Researcher: The target is a Peptidase M23 domain-containing protein from Spirochaetota, possibly just one domain of it.

Target sequence: MGGEPASTPAALLWPHPGKREALSGRITGALIYGQAGDRVLSVSTGLVVWVGPYRGFSRVVLIESENGYTYVYGGNEETLVAVGDRVRKGTQIGLLGRNAHQGIPQLYFLVYRDGVPVDPSQAPRS

Starting nanobody, numbered sequentially along the chain: QVQLQESGGGLVQPGGSLRLSCAASGTGIKLYVMGWYRQAPGKERELVASIIMGIVPSYAESVEGRFTISRDNVKNTLYLQMNSLKPEDTAMYYCRDEVSGSWGQGTQVTVSS

Structure prediction before any mutation:
Amino acid sequence: MGGEPASTPAALLWPHPGKREALSGRITGALIYGQAGDRVLSVSTGLVVWVGPYRGFSRVVLIESENGYTYVYGGNEETLVAVGDRVRKGTQIGLLGRNAHQGIPQLYFLVYRDGVPVDPSQAPRS
Amino acid sequence: QVQLQESGGGLVQPGGSLRLSCAASGTGIKLYVMGWYRQAPGKERELVASIIMGIVPSYAESVEGRFTISRDNVKNTLYLQMNSLKPEDTAMYYCRDEVSGSWGQGTQVTVSS
């Protein structure tokens, strides 16, 4: 007579559930594969501080949260938020597009604390 | 509010080089997304180069391979190294803080024999 093991804690939220690769070389961050038109989610509560085109990354959303964290979401075909919007963890902020070079739907996810790159798996999801 | 001041423009022969600087000052300076723009006479202002978080650069096709954007995080200064200059590069060059929307006053670059 035993109980079942406790359920697994909720998975760490990523901007997209697709397969991830760590970026290497000069850029610290994550590359996430999906399909064109897939939802791109904010992993944190925060303020949208910039939205715009950025060559090589399609449209980019920058979200600033507490304690000096800044979240970068590149690869959007469309963005669904504007500068000045406050978002919550899990809010959809965009639609995934295709990488212009290879045509592959890829999401770039980078995180900084006080201007210093951090491993996206170690960034707050609050 | 961010204040931006460009310098380093001038007259140079085709094939020459110049390095532009953009000094940022003010309170709460973050400089998350910065850009260099240029405006030739009779033309609209166009983006030349941009940099996210001081690390990830992006360039207009017309300058790729010739221009290099960089940022000195300690000095809060944005740079544009311009090599292999052509007469078509003649313009007033401006830096911009994309987050605040602030512009510098510009520095003239003239490429002429």

Modeller: All structures and binding outcomes here are computed, and none has been checked by experiment.

Researcher: What does P57K do in the binder's CDR2?

Modeller: Predicted binding is reduced. Lysine, like proline, only grazes target Tyr54. Binder Ser58 gains contact with target Arg55, but the framework's Glu64 loses its salt bridge to that arginine. Proline may help hold the loop's shape.

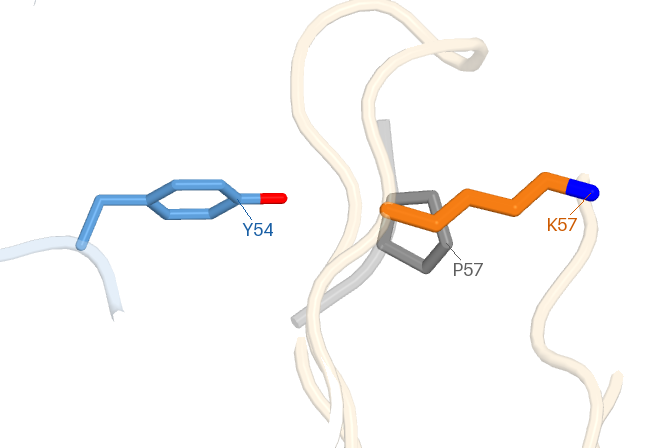
P57K beside target Tyr54, with the old side chain gray, the new one orange and target residues blue. Here and below, any dashes link polar atoms that lie close in one sampled model; the discussion ignores those that don't recur across predictions.

Researcher: And I52W, in the same loop?

Modeller: The modelled interface deteriorates sharply, and no reliable binding pose emerges. Ile52 packs against target Tyr54 and hydrogen-bonds to it through the backbone. Tryptophan is probably too bulky for so close an approach.

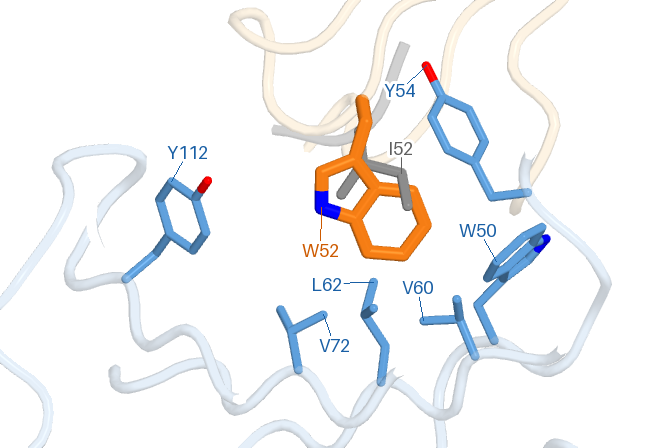
I52W with target Trp50, Tyr54, Val60, Leu62, Val72 and Tyr112.

Researcher: What about S58A, also in CDR2?

Modeller: Predicted binding is improved, so this design becomes the parent. Serine and alanine both rest against target Tyr54, and the contacts alone don't explain the gain. A small nonpolar side chain may suit the aromatic ring better than a hydroxyl does.

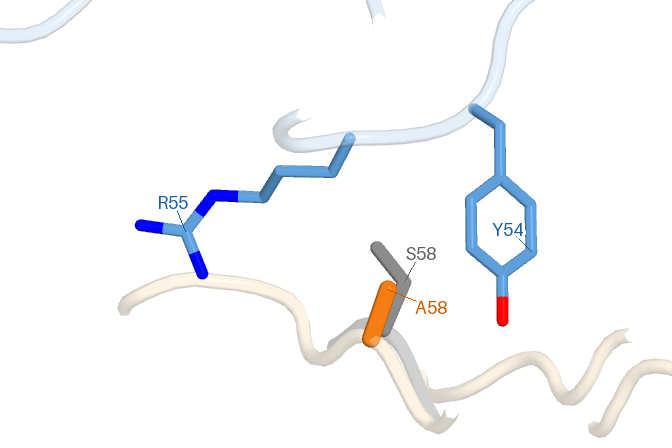
S58A with target Tyr54 and Arg55.

Researcher: Suppose V33F in CDR1 is combined with A58L.

Modeller: The modelled interaction gets much weaker. Phe33 keeps valine's contact with target Trp50 and adds Tyr54, while Leu58 reaches target Arg55 as well as Tyr54. However, binder Ser50 stops packing against target Tyr54, and binder Ile55 leaves target Pro117. The added bulk may displace CDR2, though neither substitution can be singled out.

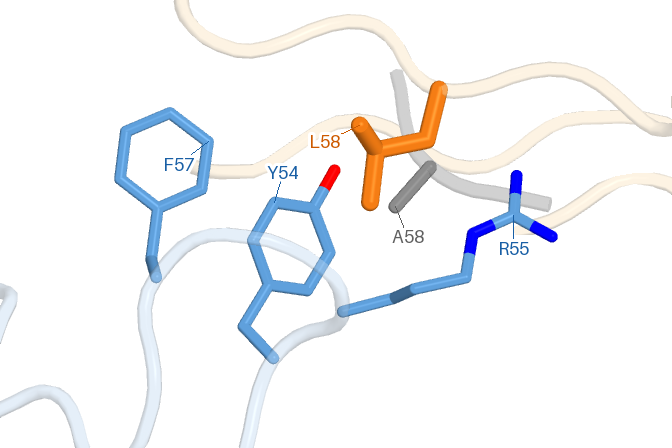
A58L with target Tyr54, Arg55 and Phe57.

Researcher: How does G54I in CDR2 fare?

Modeller: It reduces predicted binding. Gly54 has no persistent contact, whereas isoleucine packs against target Tyr112 and Pro117. Its neighbours rearrange: binder Ile52 gains target Leu62, Ile55 trades target Pro117 for Leu110, and Met53 loses target Thr70. The loop may depend on glycine's backbone freedom.

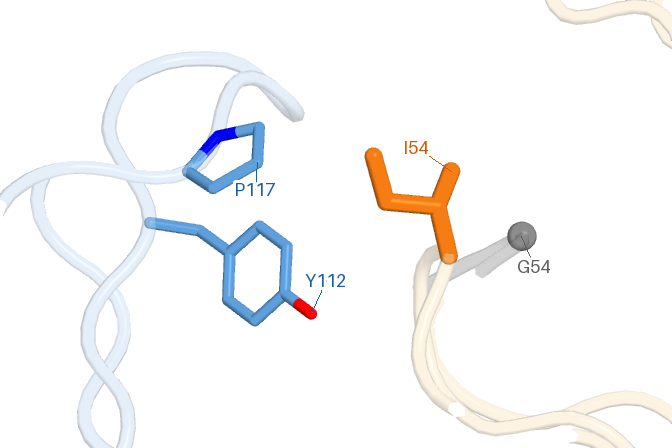
G54I with target Tyr112 and Pro117.

Researcher: What happens with V33Y in CDR1 plus I51W in CDR2?

Modeller: Predicted binding is greatly reduced, with no dependable pose. In the parent, Val33 sits against target Trp50 and the Ile51 backbone hydrogen-bonds to target Tyr54. Either large aromatic could crowd the interface or distort the binder.

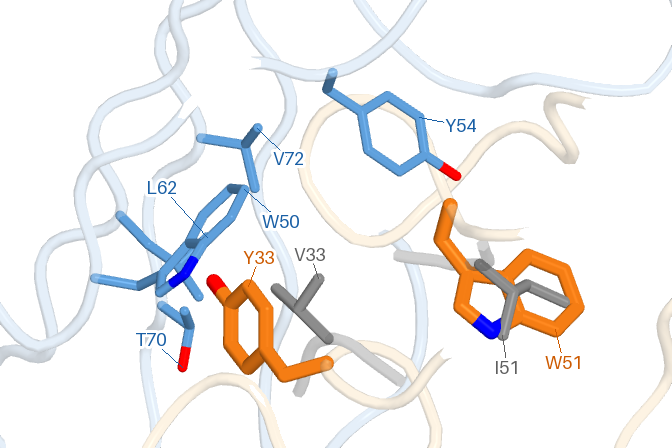
V33Y and I51W laid onto the parent's pose, with target Trp50, Tyr54, Leu62, Thr70 and Val72.

Researcher: And Y32P in CDR1?

Modeller: The modelled interface deteriorates. Tyr32 packs against target Val49 and Leu62 and hydrogen-bonds to target Glu64, while proline keeps only Leu62. Proline also restricts the backbone and removes its amide hydrogen, so the lost contacts need not be the cause.

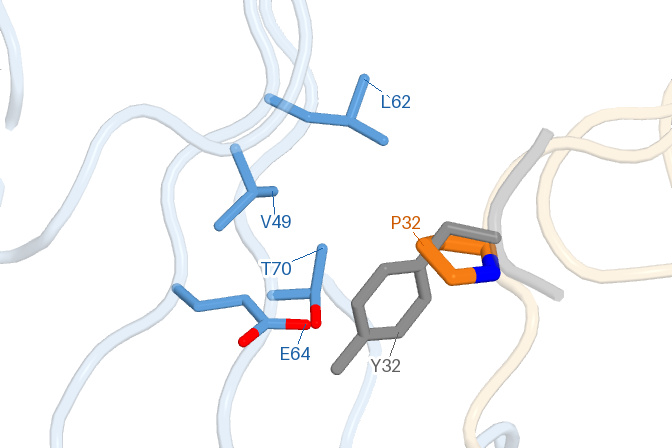
Y32P with target Val49, Leu62, Glu64 and Thr70.

Researcher: Next door, what does V33I do?

Modeller: It weakens the modelled interaction. Isoleucine retains target Trp50 and adds Leu62, but binder Ser50 loses its packing with target Tyr54, and binder Val56 loses target Ile27. Even one extra carbon here seems to shift how CDR2 sits.

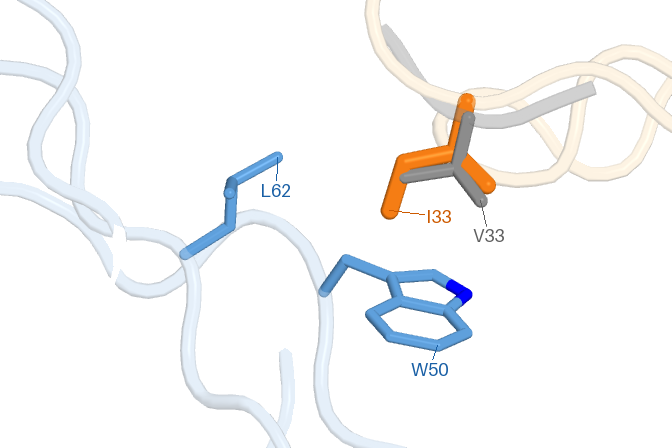
V33I with target Trp50 and Leu62.

Researcher: What about A58W in CDR2?

Modeller: Predicted binding is reduced substantially. Tryptophan lies against target Arg55 instead of Tyr54. Binder Tyr59 loses its backbone hydrogen bond to that arginine, and binder Ser50 no longer packs against target Tyr54. The large ring probably pries this stretch away from the target.

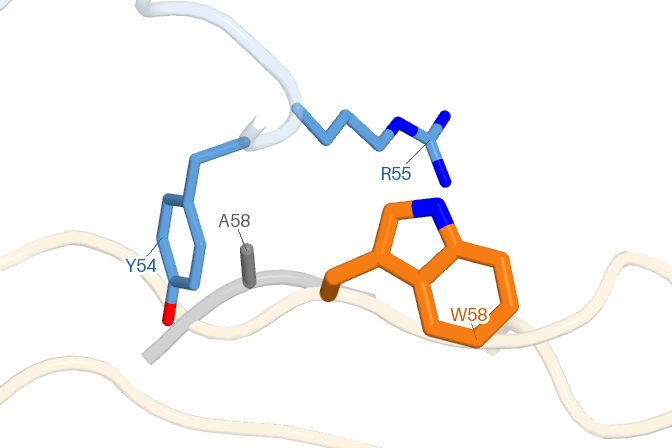
A58W with target Tyr54 and Arg55.

Researcher: How about Y32N in CDR1 together with I55L in CDR2?

Modeller: The modelled interface improves, and both substitutions enter the parent. Asn32 gives up tyrosine's packing and hydrogen bond, only brushing target Leu62, Glu64 and Thr70. Where Ile55 touches target Tyr112 and Pro117, leucine settles into a hydrophobic patch of target Tyr54, Phe57, Val60, Val72 and Leu110.

Binder Ile52 also gains target Trp50 and Leu62, and binder Val56 gains target Arg26, although Val99 in CDR3 loses Trp50. Burying leucine is a plausible benefit, but this design alone cannot apportion the credit.

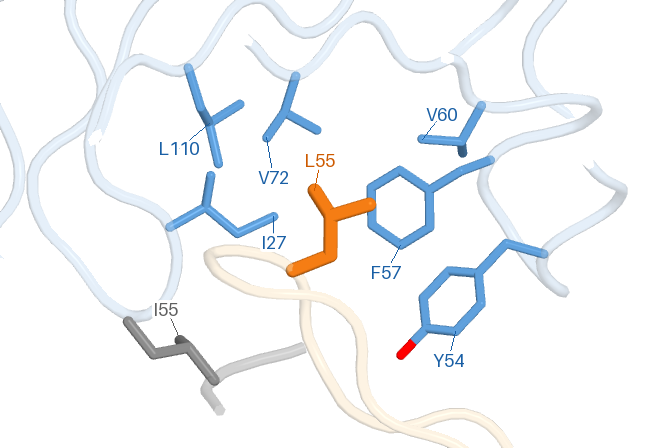
I55L with target Ile27, Tyr54, Phe57, Val60, Val72 and Leu110, the old binder laid onto the new pose.

Researcher: What follows from M53N in CDR2 with G101E in CDR3?

Modeller: A large reduction in predicted binding. Met53 spans target Thr70 and Tyr112, but the shorter, polar asparagine keeps only Tyr112. Binder Ala58 loses a backbone hydrogen bond to target Tyr54, while Asn32 gains a hydrogen bond to target Glu64. Neither glycine nor glutamate at binder position 101 makes lasting contact, though an indirect effect remains possible.

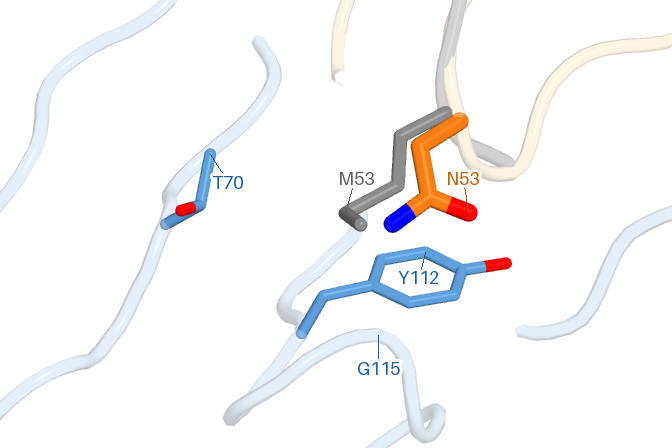
M53N with target Thr70, Tyr112 and Gly115.

Researcher: And the CDR2 pair M53L and G54S?

Modeller: The modelled interaction gets far weaker. Leu53 keeps target Tyr112 but loses Thr70. Ser54 packs against that tyrosine and hydrogen-bonds to it, where glycine makes only glancing contacts. Meanwhile, binder Ile52 and Leu55 both lose target Val60, and the salt bridge from binder Lys30 to target Glu64 breaks. The new hydrogen bond apparently cannot offset the wider disturbance.

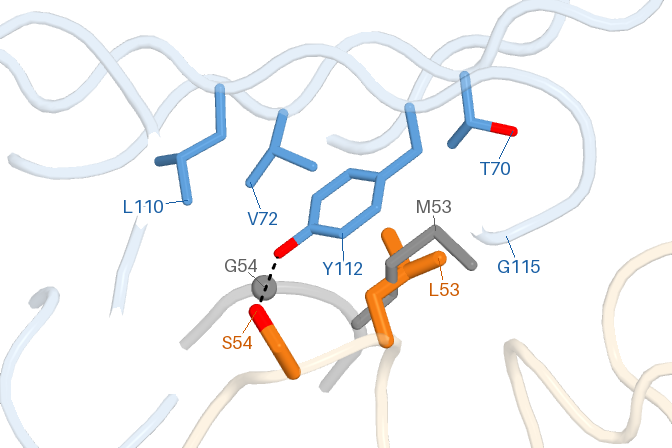
M53L and G54S with target Thr70, Val72, Leu110, Tyr112 and Gly115.

Researcher: What if N32Y puts tyrosine back in CDR1?

Modeller: Predicted binding is essentially unchanged, and the parent keeps asparagine. Tyrosine replaces faint contacts with packing against target Val49, Leu62, Glu64 and Thr70, hydrogen-bonding to the last two. Binder Val99 also regains target Trp50. These extra contacts bring no clear benefit, which points to I55L as the source of the earlier gain.

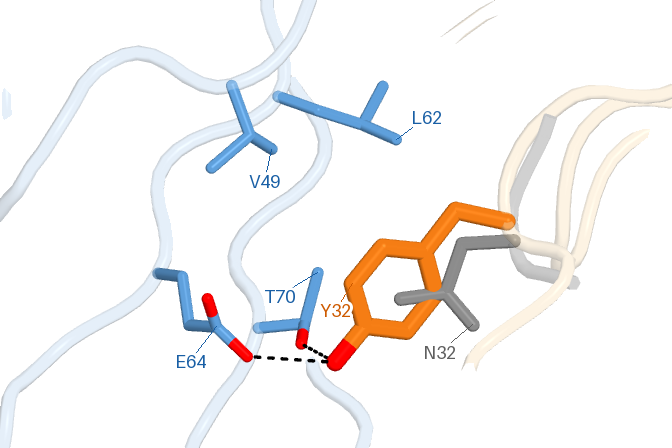
N32Y with target Val49, Leu62, Glu64 and Thr70.

Researcher: What does I52K do in CDR2?

Modeller: The modelled interface deteriorates severely, leaving no credible pose. In this parent, Ile52 nestles among target Trp50, Tyr54, Val60 and Leu62. Burying a charged lysine in such nonpolar surroundings is probably costly.

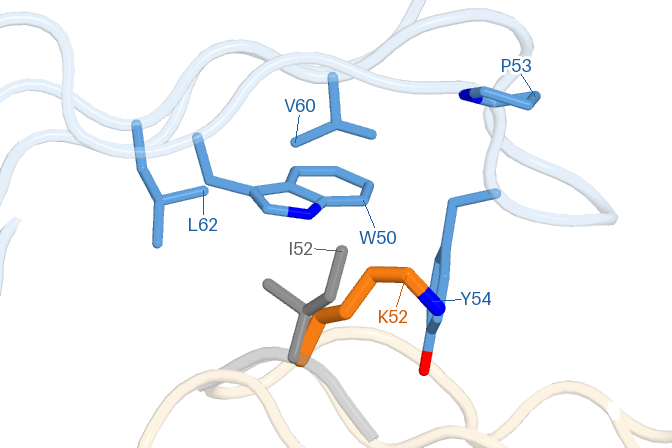
I52K laid onto the parent's pose, with target Trp50, Pro53, Tyr54, Val60 and Leu62.

Researcher: And L55V?

Modeller: Predicted binding is sharply reduced. Valine gives up leucine's whole hydrophobic patch and touches only target Tyr112, while binder Val56 loses target Arg26. Valine seems too short to fill the patch, and it has no polar group to offer in exchange.

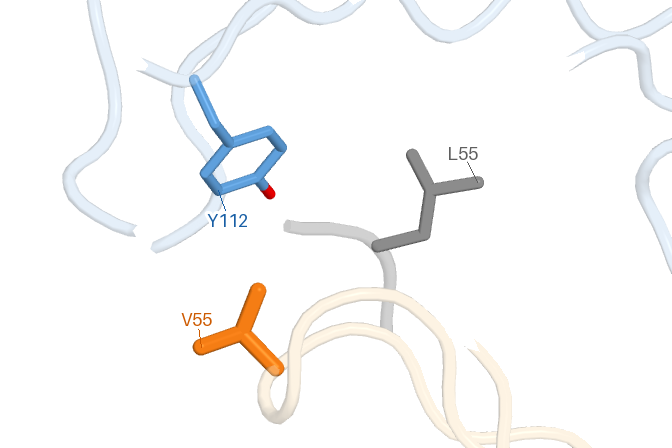
L55V with target Tyr112, the old binder laid onto the new pose.

Researcher: How does Y59I fare, at the end of CDR2?

Modeller: The modelled interaction gets weaker. The backbone hydrogen bond to target Arg55 survives, so the effect looks indirect. Binder Met53 gains target Leu62 and Val72, and the Gly54 backbone bonds to target Tyr112. However, binder Ile52 loses target Val60, and Leu55 loses both Val60 and Val72. Tyrosine may support the loop from within the nanobody.

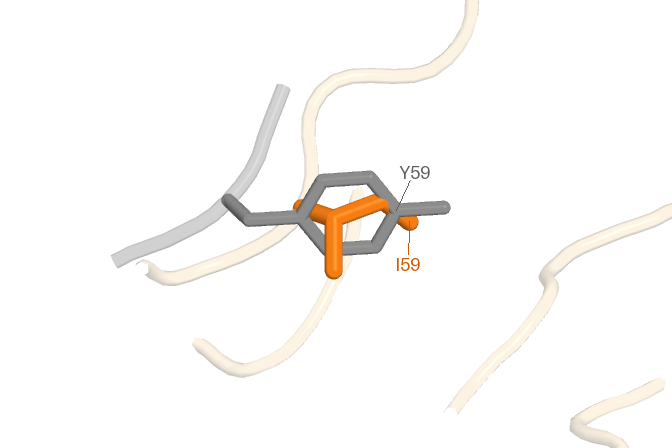
Y59I, with no target residue near enough to be drawn.

Researcher: What about G54Y in the same loop?

Modeller: Predicted binding is greatly reduced, and the design finds no convincing pose. Gly54 only skims target Arg26, Ile27, Leu110 and Tyr112. As with isoleucine here, a side chain may crowd the target or strain the turn.

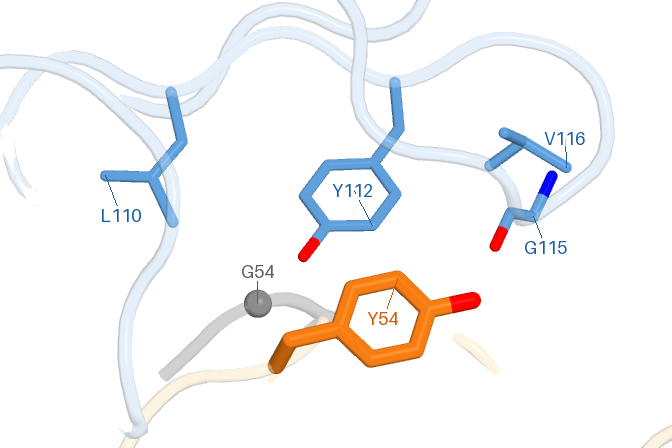
G54Y laid onto the parent's pose, with target Leu110, Tyr112, Gly115 and Val116.

Researcher: And L55D?

Modeller: The modelled interface improves, making this the new parent. Aspartate leaves leucine's hydrophobic patch to pack against target Tyr112 and hydrogen-bond to it. Binder Ile51 gains a backbone hydrogen bond to target Tyr54, and Val99 regains target Trp50. Binder Ile52 trades target Trp50 and Leu62 for Val72, while Val56 loses target Arg26.

The loop appears to have a second way to sit. Valine also touches Tyr112, but only aspartate's side chain can accept a hydrogen bond, which may explain the difference.

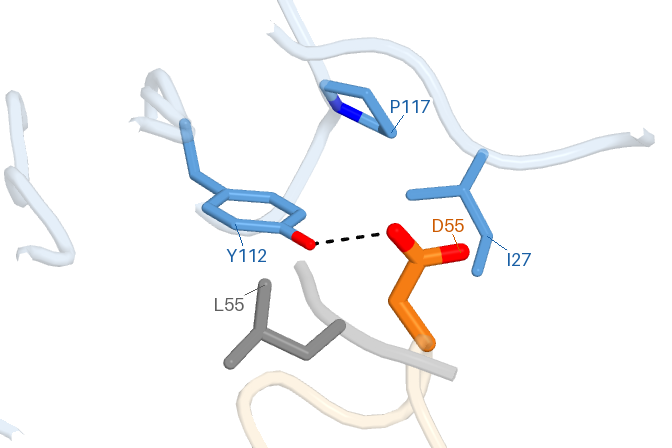
L55D with target Ile27, Tyr112 and Pro117, the old binder laid onto the new pose.

Researcher: What does M53L do on its own?

Modeller: Predicted binding is reduced. Leucine again keeps target Tyr112 and loses Thr70. Binder Ile52 loses target Val72, although Asn32 gains a hydrogen bond to target Glu64. Since leucine is also hydrophobic, methionine's length and flexibility are probably what matter.

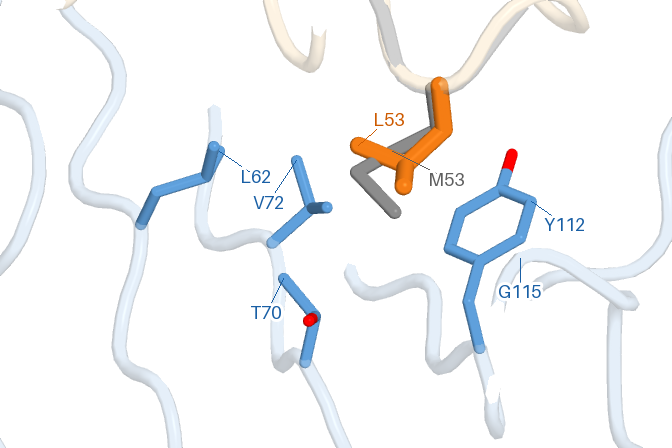
M53L with target Leu62, Thr70, Val72, Tyr112 and Gly115.

Researcher: Which design is best overall?

Modeller: The one carrying Y32N, I55D and S58A relative to the start. Its predicted binding is greatly improved, and its interface is modelled with confidence.

Final sequence: QVQLQESGGGLVQPGGSLRLSCAASGTGIKLNVMGWYRQAPGKERELVASIIMGDVPAYAESVEGRFTISRDNVKNTLYLQMNSLKPEDTAMYYCRDEVSGSWGQGTQVTVSS

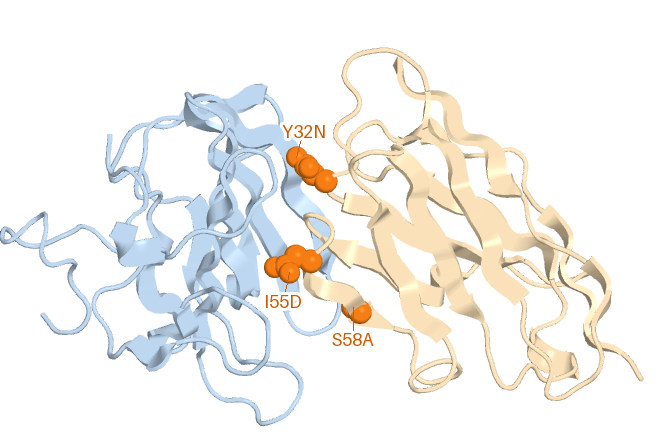
The final complex, with the target pale blue, the binder pale orange and side chains that differ from the start as orange spheres.

Researcher: So what does this target want from a binder?

Modeller: The predictions favor an interface carried by CDR2, whose backbone hydrogen-bonds to target Tyr54 and Arg55. Binder position 52 suits a medium-sized hydrophobic residue such as isoleucine, and 53 prefers methionine, reaching target Thr70 and Tyr112. Position 54 favors glycine and 58 a small alanine. Position 55 does best with aspartate bonded to target Tyr112, with leucine in the hydrophobic patch as an alternative. Binder Pro57 and Tyr59 are worth keeping, probably for the loop's shape.

Around that core, binder Val33 rests on target Trp50, and position 32 accepts asparagine or tyrosine. Binder Val56 packs against target Ile27 and Phe57, and salt bridges join binder Lys30 to target Glu64 and binder Glu64 to target Arg55, though none of these binder residues is varied here.

The predictions disfavor added bulk at binder positions 33, 52, 54 and 58, lysine at 52, proline at 32 and valine at 55. Extra contacts at one residue tend not to help when they unsettle the rest of CDR2.